Scientist: How does the starting minibinder sit on its target, acireductone dioxygenase from Strongyloidoidea?

Target: MPYQVKAWFMVDSSENPKEMCHYDIPRLVSADYLASIGVRFEKISVDEGIDKVIEYGKKIGYECHDIVTINENIENYDEKLKCFYTEHLHTDDEIRICLDGSAYFDVRDKDNQWIRLKFTVGDLIVLPAGIYHRFTVDLSNNVKALRLFKSNPSWQAYNRDEQVDSMKIRSEYLARINSR

Starting design: MTEEERERVMERYGSRIAYDPVTDLWMAMVPDPESAASSADNPTYIPVQAPDLEDLLERLELLQ

Colleague: It presents a small sheet and a loop. Binder V22, in the loop, nestles against target V68, I70 and F84, while binder M27 and M29 cover a patch that includes target C64, F149 and W155. Binder D20 and D24 form salt bridges with target R147 and K80, respectively. All structures and outcomes here are computed, and none is an experimental measurement.

Scientist: What does V to F at position 22 of the binder do?

Colleague: Predicted affinity falls. The ring keeps valine's contacts with target I70 and F84 and reaches R147, and the backbone hydrogen bond to target K80 survives. Contact with target V68 is lost, so the compact, branched valine probably fits better.

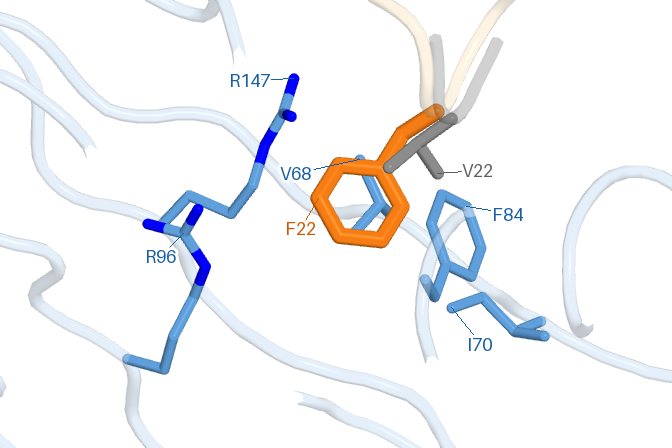
V to F at position 22, with the old side chain gray, the new one orange, and target V68, I70, F84 and R147 blue. Here and below, any dashes link polar atoms that lie close in one sampled model; the text follows the consensus of the predictions, so the two can differ.

Scientist: Take R to N at position 16, V to W at 22, D to Q at 24 and M to N at 29 together.

Colleague: That ranks far lower, with no reliable placement on the target. Tryptophan may crowd the valine's site, and asparagine at 29 puts a polar group where methionine met target F149, but the mutations can't be judged separately.

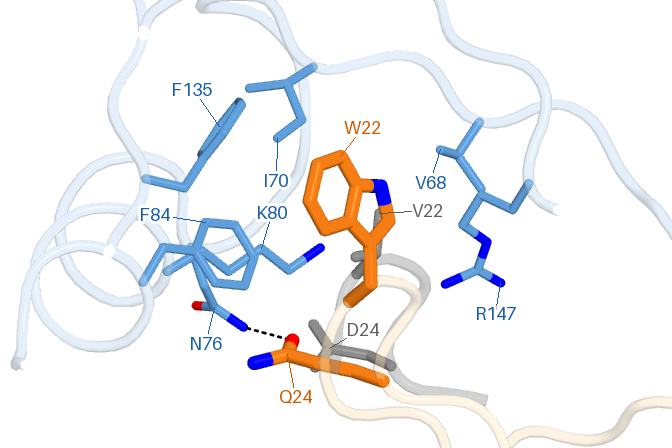
V to W at position 22 and D to Q at 24, near target V68, I70, K80 and F84.

Scientist: And A to Y at position 18 with D to W at 20?

Colleague: Predicted binding is far weaker, and the new contacts are uncertain. Binder A18 rested on target P153, and binder D20 paired with target R147. Added bulk, the missing salt bridge or both could be responsible.

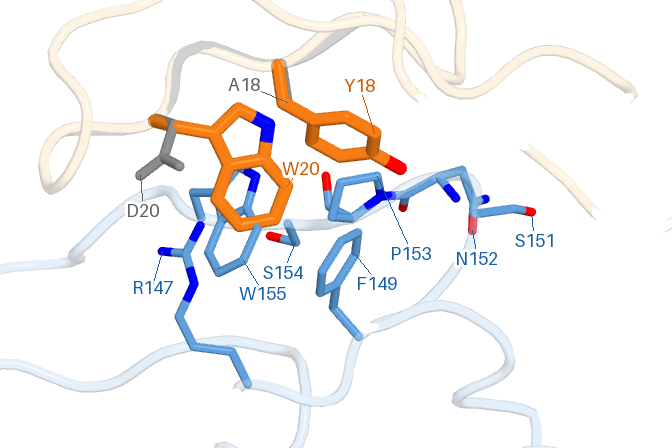
A to Y at position 18 and D to W at 20, overlaid on the earlier pose beside target R147, P153 and W155.

Scientist: What about R to I at position 16 and A to R at 18?

Colleague: The rank is about level, so the start remains the best design so far. Isoleucine gives up the hydrogen bond to target S151 and leans on N152. The new arginine hydrogen-bonds to target N152 and the P153 backbone, which may offset that loss.

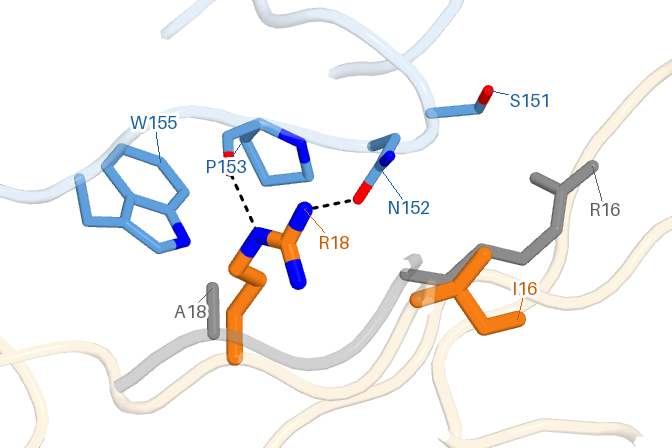
R to I at position 16 and A to R at 18, with target S151, N152 and P153.

Scientist: Suppose the step is R to E at position 16 and D to E at 20.

Colleague: Predicted affinity falls sharply, and no dependable binding arrangement emerges. One mutation reverses the charge beside target S151; the other lengthens the acid paired with target R147. Salt bridges depend on reach as well as charge, so either change could matter.

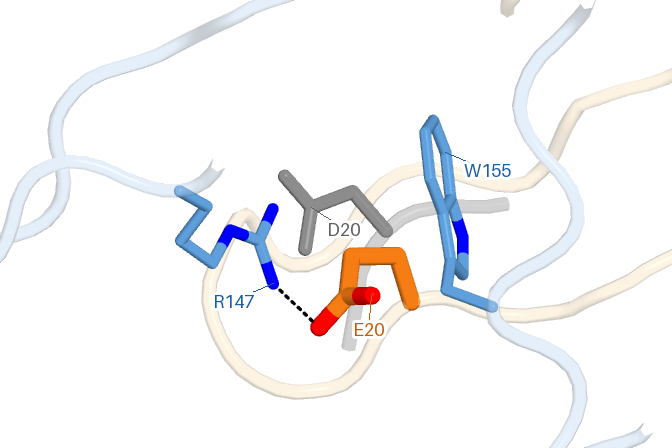
D to E at position 20, with target R147 and W155.

Scientist: How do Y to I at position 19 and M to E at 29 fare?

Colleague: They rank far lower, and the binder's placement is unresolved. Binder Y19 only grazed target W155, whereas binder M29 lay against target C64, F149 and S151. Burying a charge there is a plausible cost, though losing the tyrosine could also affect the binder's fold.

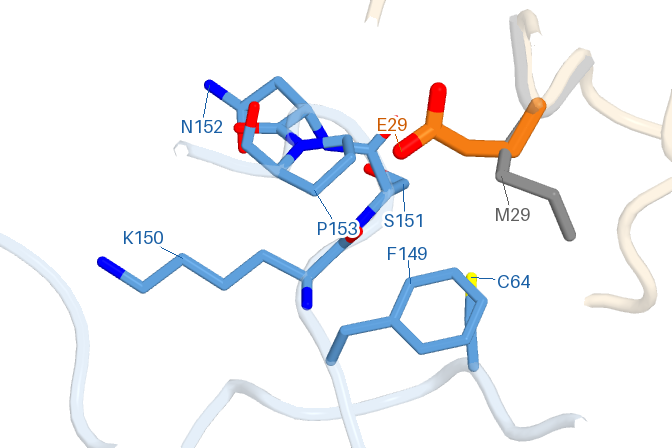
M to E at position 29, superimposed on the earlier pose near target C64, F149 and S151.

Scientist: And N to D at position 42 alone?

Colleague: Predicted binding is essentially unchanged, and the mutation isn't kept. Either residue only brushes target K58, so the added negative charge apparently finds little to use.

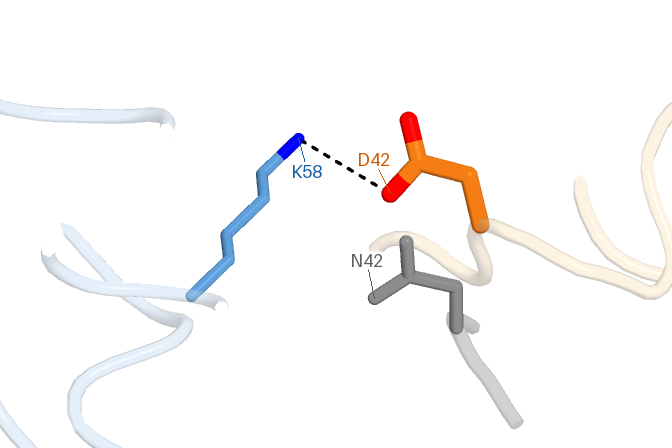
N to D at position 42, beside target K58.

Scientist: What of R to Q at position 16, P to V at 21, D to N at 24 and M to W at 27?

Colleague: Predicted binding is much weaker, with no trustworthy geometry to inspect. The step removes the charge paired with target K80 and alters binder P21 and M27, which both lay against target W155. Which change matters most is unclear.

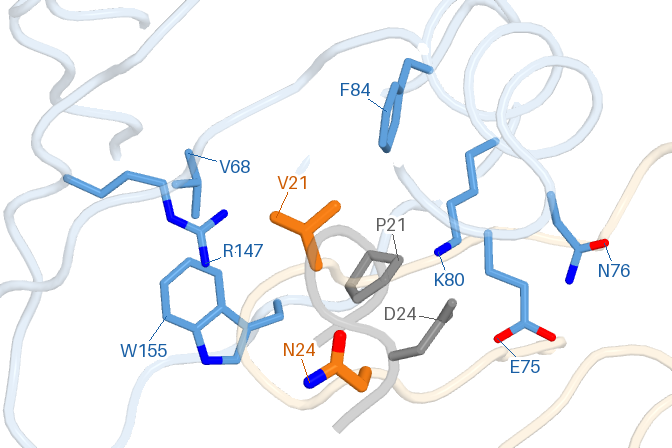
P to V at position 21 and D to N at 24, with target E75, K80 and W155.

Scientist: Next is P to M at position 21 with M to F at 29.

Colleague: Predicted affinity rises, making this the best design so far. Binder M21 trades proline's contact with target W155 for one with C83 and a backbone hydrogen bond to target K80. Binder F29 keeps target C64 and F149 and exchanges S151 for H65. Elsewhere, binder A18 meets target W155, and binder M27 leaves target F149. A flat, nonpolar ring plausibly suits this aromatic patch, but either mutation could supply the gain.

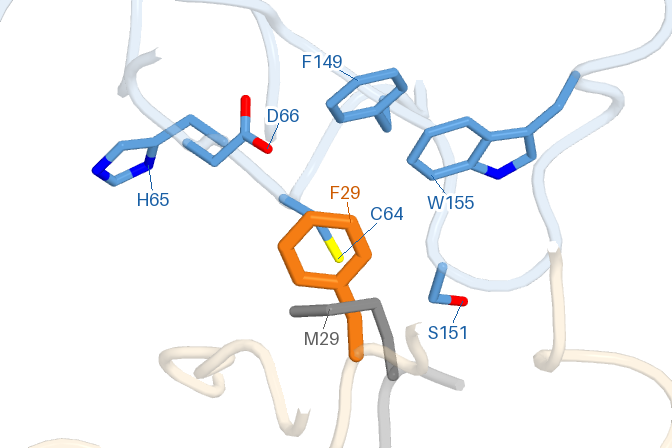
M to F at position 29, among target C64, H65, F149 and W155.

Scientist: On that design, what about R to Y at position 16, T to Y at 23, D to Q at 24 and P to Q at 43?

Colleague: The variant ranks far lower and can't be placed with confidence. Binder R16 had rested on target S151, and binder D24 had paired with target K80; the other positions made only glancing contact. Those contacts don't single out a cause.

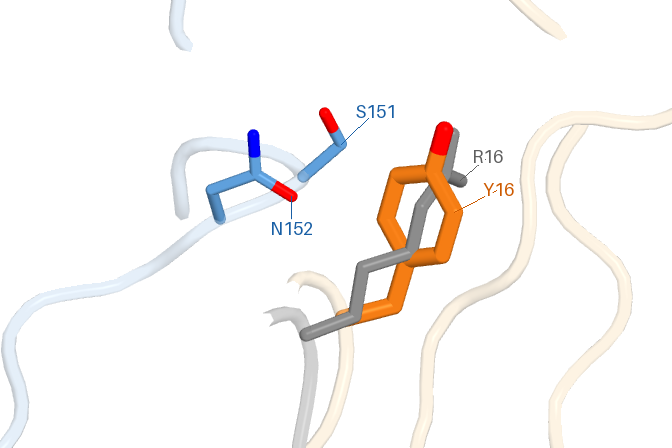
R to Y at position 16, laid over the earlier pose beside target S151 and N152.

Scientist: And N to Q at position 42 with Y to R at 45?

Colleague: Predicted affinity falls, despite new hydrogen bonds from binder Q42 to target K58 and E63, and between the backbones of binder R45 and target E63 and H65. Binder P47 also meets target D66. Arginine loses tyrosine's contact with target S151, however, and may cover this strand less well than a ring does.

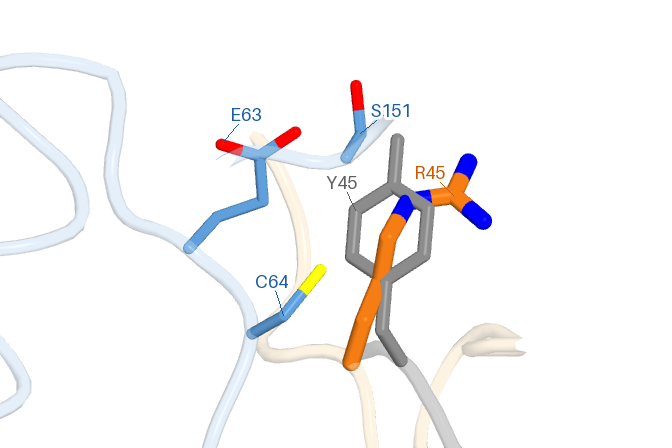
Y to R at position 45, with target E63, C64 and S151.

Scientist: What if Y to R at position 45 comes with M to L at 21 instead?

Colleague: Again predicted binding is weaker, even with added contacts elsewhere. Arginine behaves as before, while leucine loses the contact with target C83 and the backbone hydrogen bond to target K80. Both steps cast suspicion on replacing binder Y45, though neither isolates it.

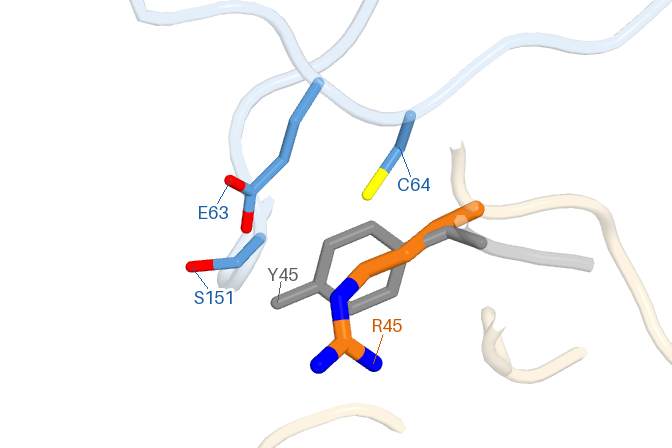
Y to R at position 45, alongside target E63, C64 and S151.

Scientist: What does A to G at position 18 do?

Colleague: It ranks higher, and joins binder M21 and F29 in the best design so far. Alanine pressed against target W155, while glycine scarcely reaches it, so added contact isn't the explanation. Removing the methyl group may let the strand settle more comfortably beside the tryptophan.

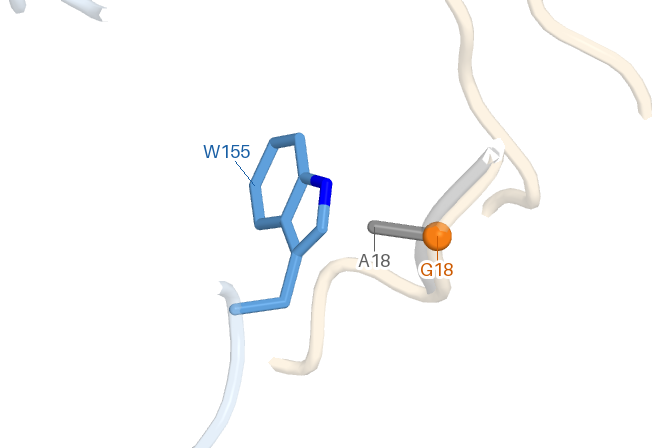
A to G at position 18, next to target W155.

Scientist: From there, take Y to W at position 19, D to G at 24, P to L at 47 and P to R at 51.

Colleague: Predicted binding is stronger, and all are carried forward. Binder R51 forms a salt bridge with target E75, where proline had no consistent contact. Binder G24 gives up the bridge to target K80 but removes an acid near E75, so the charges may match better overall. Positions 19 and 47 stay peripheral. Elsewhere, binder R16 gains hydrogen bonds with target S151 and W155, binder M21 meets target F84, and binder D20 no longer sits close to the like-charged target D66. The credit belongs to the set.

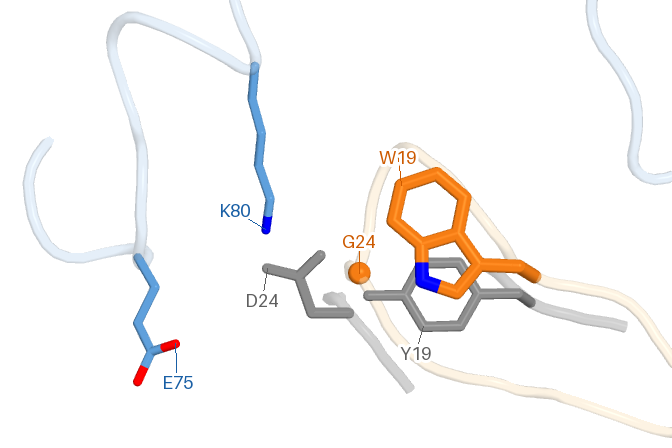
D to G at position 24 and Y to W at 19, with target E75 and K80.

Scientist: And F to W at position 29 with R to K at 51?

Colleague: Predicted affinity falls. Lysine preserves the bridge to target E75, and tryptophan keeps most of phenylalanine's neighbours, swapping target P153 for S151. Binder M21 reaches target H88, but binder R16 loses its newly gained hydrogen bonds. The larger ring may shift that edge, although lysine could contribute too.

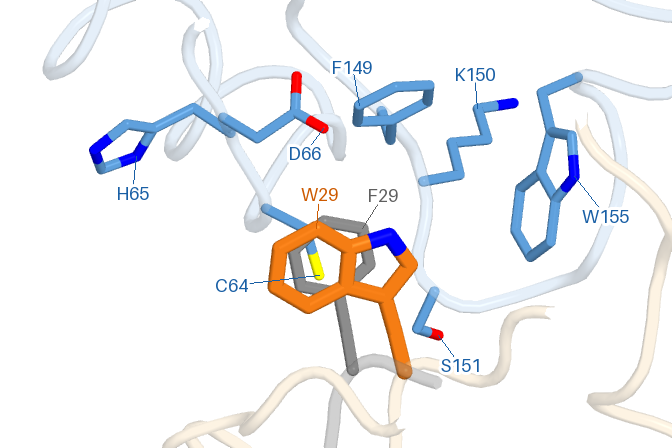
F to W at position 29, among target C64, H65, F149, S151 and W155.

Scientist: Which design is best overall?

Colleague: The one carrying G18, W19, M21, G24, F29, L47 and R51. It ranks far higher than the start, with a confidently predicted interface.

Final design: MTEEERERVMERYGSRIGWDMVTGLWMAFVPDPESAASSADNPTYILVQARDLEDLLERLELLQ

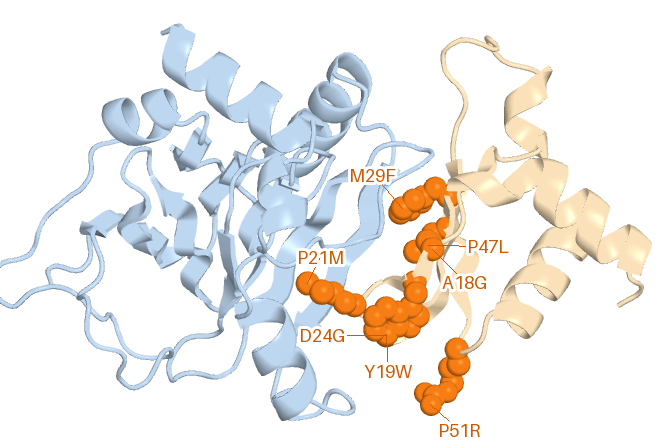
The whole final complex, with the target pale blue, the binder pale orange and side chains that differ from the start as orange spheres.

Scientist: So what does this target want from a binder?

Colleague: The predictions favor a closely fitted nonpolar centre. That means compact valine at binder position 22 against target V68, I70 and F84, and phenylalanine at 29 against target C64, H65, F149, P153 and W155. Methionines at 21 and 27 cover target F84 and W155, tyrosine at 45 lies along target E63 and C64, and glycine is preferred to alanine at 18.

Around that centre, the favored design pairs binder D20 with target R147 and binder R51 with target E75. Binder R16 hydrogen-bonds to target S151, and the loop backbone at 22 and 23 to target K80.

The predictions argue against a large ring at 22. More tentatively, since these mutations came in groups, they disfavor polar residues or tryptophan at 29, replacing binder D20 or Y45, and leaving an acid near target E75. Extra hydrogen bonds alone don't ensure stronger predicted binding.